Designing a minibinder against a Streptomyces DsbA family protein

The binder covers a mostly helical surface of the target, a DsbA family protein from an unclassified Streptomyces, where greasy side chains lie among charged ones. The binder has 77 residues and meets this surface mainly through its first and third helices. Every structure and binding outcome here is computed, and none is measured.

Target sequence: MSDSTPAAPAVLDLWCELQCPDCHQALTDVHALRAKYGDRLDVRLRHFPLEKHKHAHAAAQAAEEAAAQGKDWPYVEAVLARTADLARTGEPLLIEVARELGLDAEEMDTALIDGRHMLIVDADEAEGKAIGVTGTPTYVIGDERLDGGKSQDGLRERIEEIVDRLLAEQG

Starting binder: QIFTPAQVKELARKYEDDIVELMKKMMKYKKENAGREVTKEELLKVLLEFVSKMPEKDGRELFNLQREKFIGQALKQ

The predicted pose of the binder on its target:
Amino acid sequence: MSDSTPAAPAVLDLWCELQCPDCHQALTDVHALRAKYGDRLDVRLRHFPLEKHKHAHAAAQAAEEAAAQGKDWPYVEAVLARTADLARTGEPLLIEVARELGLDAEEMDTALIDGRHMLIVDADEAEGKAIGVTGTPTYVIGDERLDGGKSQDGLRERIEEIVDRLLAEQG
Amino acid sequence: QIFTPAQVKELARKYEDDIVELMKKMMKYKKENAGREVTKEELLKVLLEFVSKMPEKDGRELFNLQREKFIGQALKQ
Repeated sequence: MSDSTPAAPAVLDLWCELQCPDCHQALTDVHALRAKYGDRLDVRLRHFPLEKHKHAHAAAQAAEEAAAQGKDWPYVEAVLARTADLARTGEPLLIEVARELGLDAEEMDTALIDGRHMLIVDADEAEGKAIGVTGTPTYVIGDERLDGGKSQDGLRERIEEIVDRLLAEQG
Repeated sequence: QIFTPAQVKELARKYEDDIVELMKKMMKYKKENAGREVTKEELLKVLLEFVSKMPEKDGRELFNLQREKFIGQALKQ
């Protein structure tokens, strides 16, 4: 009966903010996990702007606008490659990255002014706090929360173990 | 009633165009009064009038969510 419906992918929530250098380092594991699991794993960006990072909230809003324009992960990765520049420059960098990727940079600038994405970012942050996220990056998959803010041996392997279990439980 | 974070995200997506219009209204109000500082209280009135046209539950939640950060953003512009 349920066989007529494709199995849903396992979901990995990456709680992240774009001024965080450790989130940039996390991209290596994200790429490896996507390569291994393909369509069976959905890695989703969840916003958790840290108060100590002055431009993290604006960068999260910019990521939402980039997603609306069809380039969510390319935008996120481009900004994460430049966390020091973001810290120094702020919104001008966010607009410049949009232009470099061929996005509508004028619309990006407008979106950062009119606050259209503020509630989405705030709601993610509230949810993260409610489930115990205290820093970035944090991985949430199934009923487990894994702190990735420090390089930890075996982190990717632990995530793979959980994904494999979740996928096997669907069968 | 208190909306969950997931419900807030749904609300934000449902009213995205309205949120854009609201900031335009606040910026227009500030431009029309450029000779003086516009107060938070004045912008709260704009917000209240705007959300009063929505279903009561949605309007009340948006007012509560928008009265601090969103108004602060508008005041900076």

Each round changes the running best, initially the starting binder, and is compared with it. Changes stay only when the running best is replaced.

1. What does A12V/I19H/Q77F do, in the first helix and at the tail? Prediction: it comes out far behind. V12 keeps alanine's contacts with target L119 and I120, H19 settles against L119, and F77 replaces glutamine against I113. Elsewhere, binder K9, E16 and L65 lose packing, but no single change can be blamed.

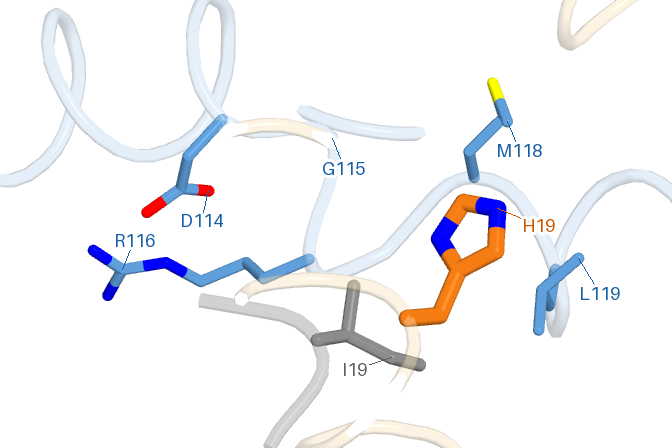
I19H beside target R116 and L119, with the old side chain gray, the new one orange and the target blue. Each close-up shows one of several predicted models, with close polar atoms joined by dashes; a bond that most other predictions lack is treated as absent in the text.

2. How does K9P/V20A/F70H fare across both contact helices? Prediction: it is strongly disfavored, with no reliable placement on the target. Before, K9 formed a salt bridge with target D124, V20 lay against D114 and R116, and F70 against G115. Proline removes the charge and may distort the first helix, though its share is unknown.

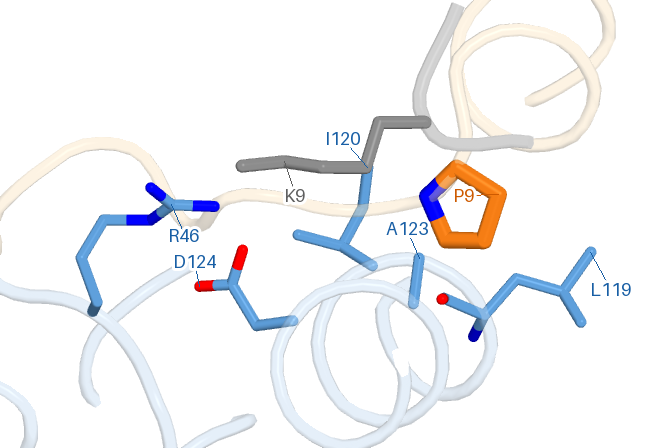
K9P laid onto the earlier pose, near target I120, A123 and D124.

3. What about K69V alone, in the third helix? Prediction: affinity falls sharply, and no convincing complex forms. The lysine hydrogen-bonded to target H57, lay against M118 and made a salt bridge with D122. Valine probably lacks the reach and polar tip this position needs.

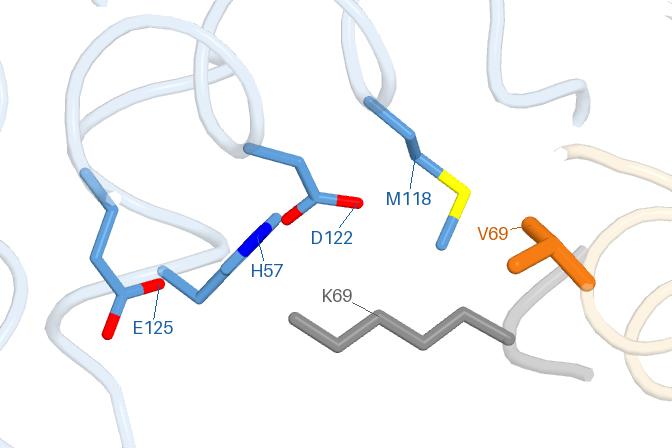
K69V near target H57, M118 and D122.

4. What follows from Q66M, about a turn earlier? Prediction: it comes out ahead and becomes the running best. Both side chains rest on target L119, and binder Q73 gains contact with M118. Methionine may cover the leucine better than a polar amide does.

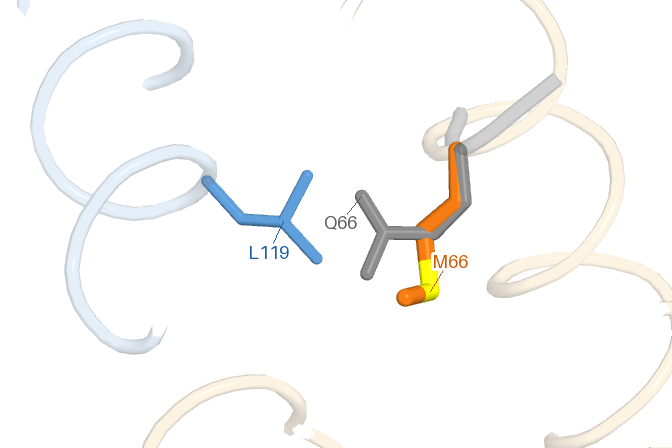
Q66M beside target L119.

5. How does the first helix take V8L/A12V/R13G? Prediction: the calculation heavily disfavors it. L8 loses valine's contact with target A123, G13 only grazes the I120 that arginine covered, and V12 stays on L119 and I120. Lost packing and a helix loosened by glycine are both plausible causes.

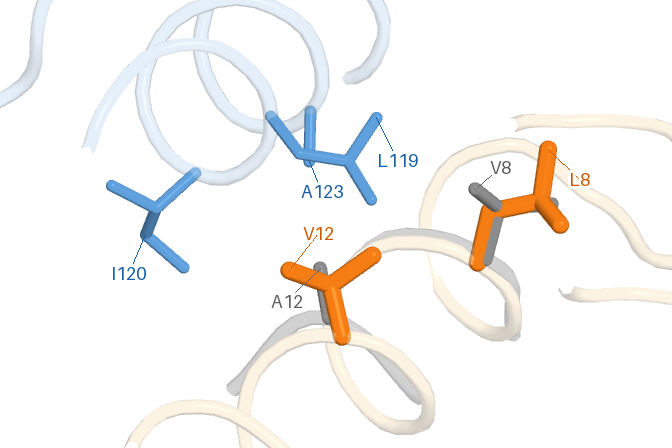
A12V and V8L near target L119, I120 and A123, with the old binder laid onto the new pose.

6. Where does P5N/E16Q/F70D leave the design? Prediction: far behind. N5 adds target A123 to proline's contact with E127, and Q16 stays on R116, but D70 loses phenylalanine's hold on M118. The binder shifts, and its K69 no longer pairs with target D122. An acid may be ill suited beside that greasy methionine.

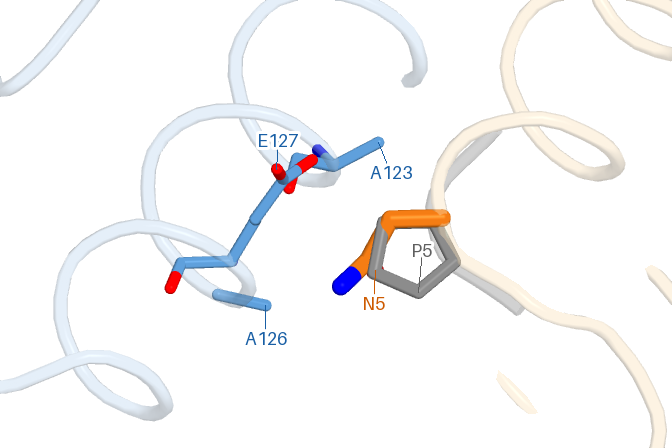
P5N near target A123, A126 and E127.

7. What happens with P5A/M23Q/M66Q, which includes a return to the original glutamine? Prediction: affinity drops steeply. A5 touches target A123 as well as E127, Q23 stays on D114 and Q66 on L119, while binder Q77 leaves I113. Undoing round 4 probably contributes, but these modest contact differences hardly explain so large a fall.

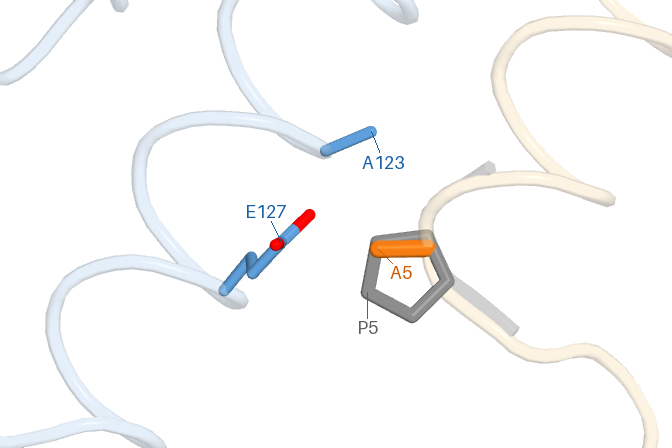
P5A near target A123 and E127.

8. What is the effect of A12D/E16G/L65Q, on both contact helices? Prediction: it is expected to hurt badly, leaving no dependable pose. A12 sat against target L119 and I120, E16 against R116, and L65 against L119. Putting a charge and an amide against that greasy patch is probably costly, and glycine may weaken the helix.

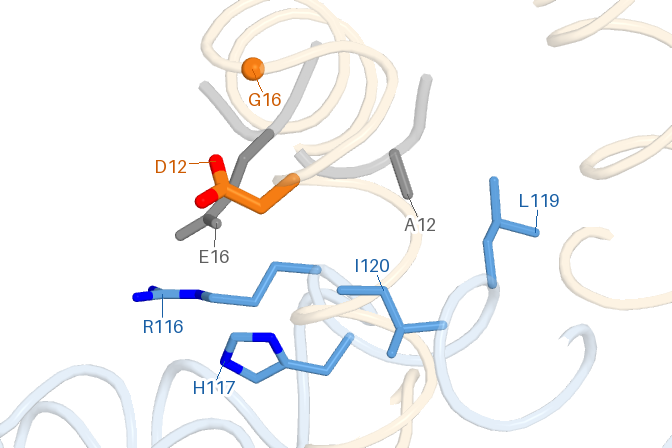
A12D and E16G laid onto the earlier pose, near target R116, L119 and I120.

9. What does K9L do by itself, in the first helix? Prediction: it comes out behind. Leucine keeps the packing on target I120 and A123 and removes a positive charge near target R46, but gives up the salt bridge to D124. That pairing seems to be worth more than the relief from repulsion.

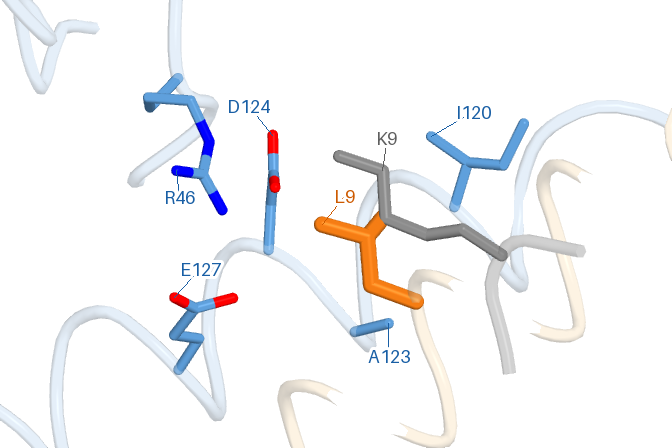
K9L near target R46, I120, A123 and D124.

10. How does P5E/K69R/Q73E compare? Prediction: affinity is about level, and the running best stays. R69 keeps lysine's salt bridge to target D122 and adds E125 and H57. E5 pairs with target R46 but approaches the like-charged D124, while E73 loses glutamine's hydrogen bonds to the backbone of L112 and I113. Gains and losses may cancel.

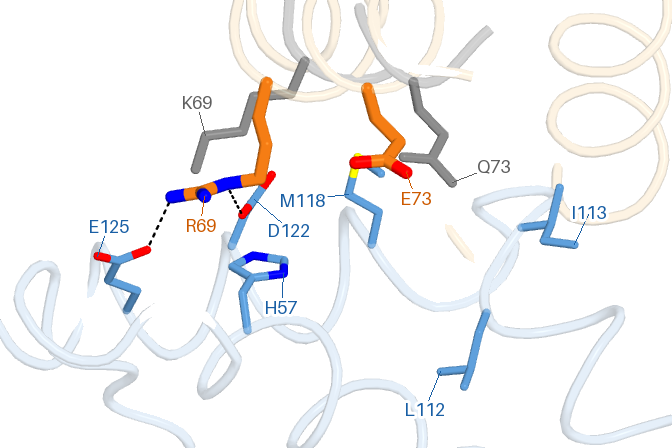
K69R and Q73E near target H57, I113, D122 and E125.

11. What comes of the bulkier V8I/A12Y/K69Y? Prediction: the calculation disfavors it. I8 adds target L119 to its contact with A123, while Y12 leaves L119 and hydrogen-bonds to H117. Y69 replaces the salt bridge to D122 with a hydrogen bond. Binder Q73 and Q77 both let go of I113, suggesting that the added bulk unseats that end.

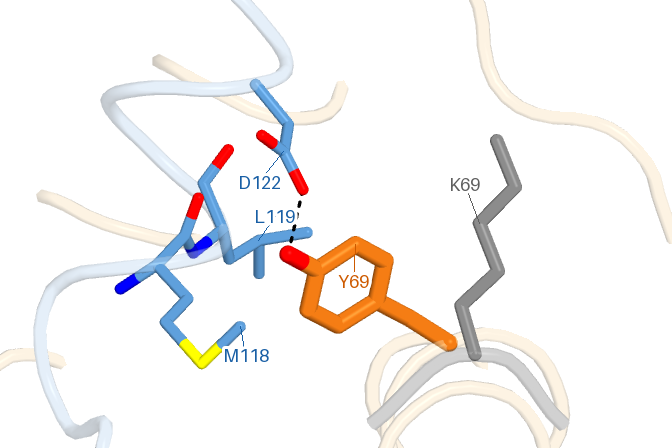
K69Y near target M118, L119 and D122, with the old binder laid onto the new pose.

12. What does A12V do without companions? Prediction: affinity falls. Valine touches target L119 and I120 just as alanine does, yet binder Q73 loses M118 and Q77 loses I113. The branched side chain may hold the helix slightly off the surface, which could also have contributed in rounds 1 and 5.

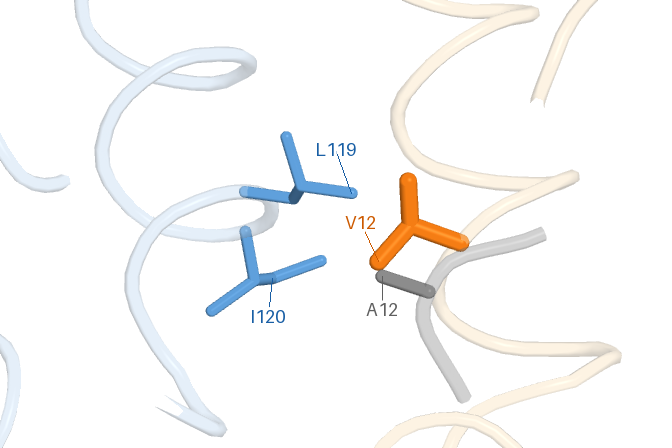
A12V beside target L119 and I120.

13. How does L62R fare, in the third helix? Prediction: it is strongly disfavored, and no trustworthy pose remains. The leucine only brushed target L119, so direct contacts explain little. It may support the binder's own packing, or a long charged side chain may not fit here.

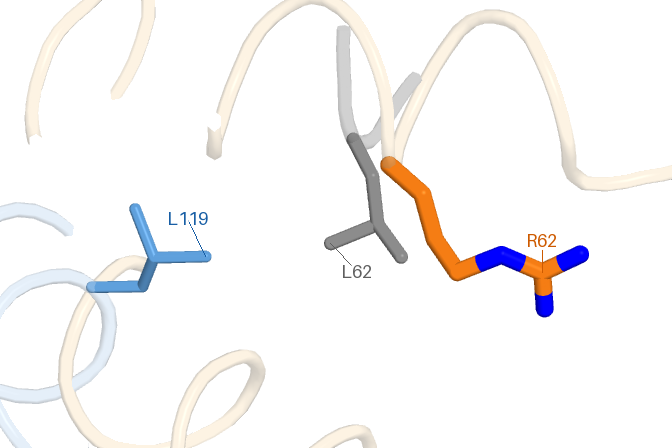
L62R laid onto the earlier pose, near target L119.

14. What about P5I/E16D/M27Q, all along the first helix? Prediction: it ends up far behind. I5 adds target A126 to E127, and Q27 stays on I113, but the shorter D16 loses R116. The salt bridge from binder K69 to D122 and the hydrogen bond from Q73 to I113 also disappear, so the disturbance appears to reach the third helix.

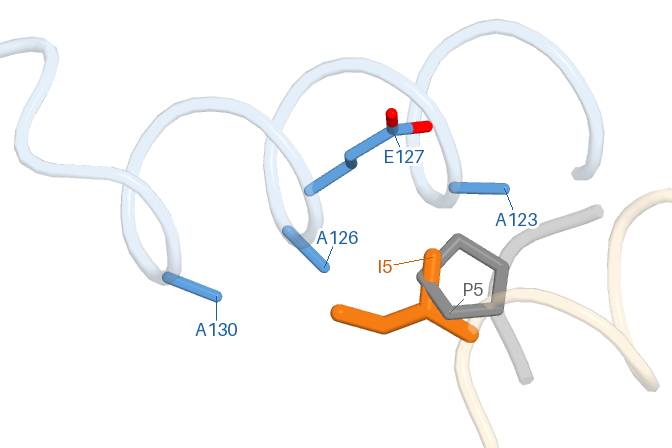
P5I near target A123, A126 and E127.

15. What results from the smaller side chains of P5S/L62A/Q73T? Prediction: they are expected to hurt. S5 touches target A123 in place of E127, and A62 loses its faint contact with L119, while binder L65 also leaves that leucine. T73 still meets M118 but seems too short for glutamine's backbone hydrogen bonds to L112 and I113.

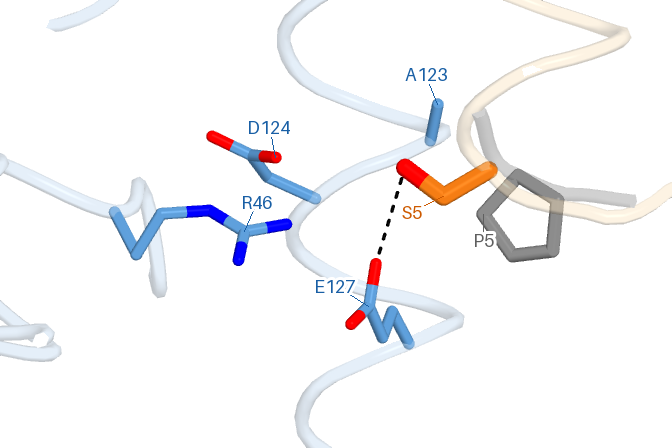
P5S near target A123, D124 and E127.

16. How does E16V/D18N/M23F in the first helix compare? Prediction: affinity rises, and this becomes the running best. V16 keeps the packing on target R116, which binder I19 now joins. F23 extends methionine's contact with D114 to I113, while position 18 stays clear of the target. Broader nonpolar coverage may be the reason, though the changes are not tested separately.

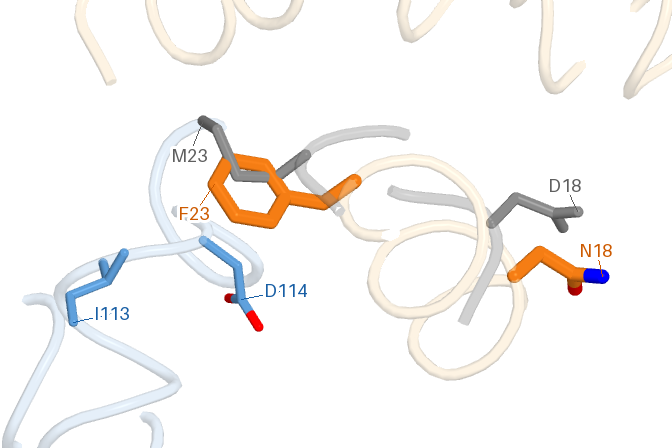
M23F and D18N, with target I113 and D114.

17. What does R36K/M66K/F70L do, in a loop and the third helix? Prediction: it is favored and replaces the running best. K66 rests on target L119, which methionine by now only grazed, plausibly using its long hydrocarbon stem. L70 touches M118 more lightly than phenylalanine did, binder K69 gains M118, and position 36 makes no lasting contact. The credit cannot be divided.

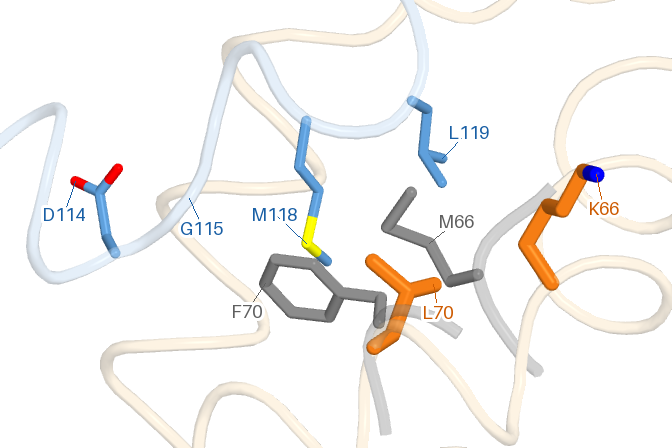
F70L and M66K near target G115, M118 and L119.

The best design overall is that of round 17, which carries E16V/D18N/M23F/R36K/Q66K/F70L relative to the start. It comes out far ahead of the starting binder in the prediction, with a confidently modelled interface.

Final binder: QIFTPAQVKELARKYVDNIVELFKKMMKYKKENAGKEVTKEELLKVLLEFVSKMPEKDGRELFNLKREKLIGQALKQ

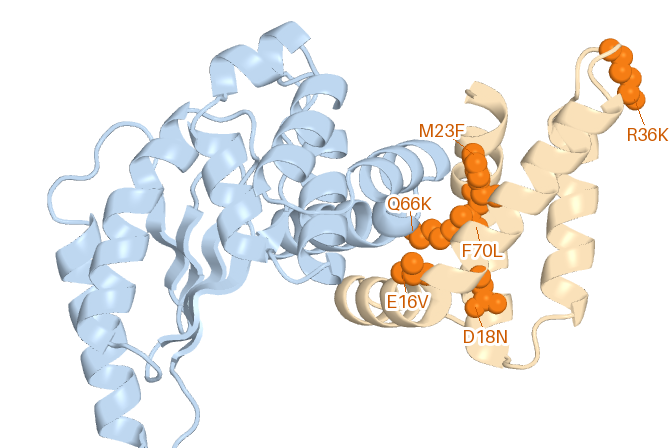
The final complex, with the target pale blue, the binder pale orange and the side chains that differ from the start as orange spheres.

What does this target want from a binder? The predictions favor close packing along target I113 to E127, secured by charge pairs. Binder position 9 does best with lysine facing target D124, and position 69 with a long positive side chain facing D122, where arginine appears tolerated. In the final model, binder R13 also pairs with target E64, and Q73 and Q77 hydrogen-bond to the backbone of I113.

Around target L119, the predictions favor a small alanine at binder position 12 and a long, unbranched side chain at 66, either methionine or, in combination with other changes, lysine. Binder V16, I19 and V20 cover target R116, F23 covers I113 and D114, and P5 and V8 meet the far end of the helix.

The clearest changes to avoid, each disfavored on its own, are K69V, L62R, K9L and A12V. Glycine or proline within the first helix, and histidine or aspartate at 70, also look unpromising, though that evidence comes only from combined changes.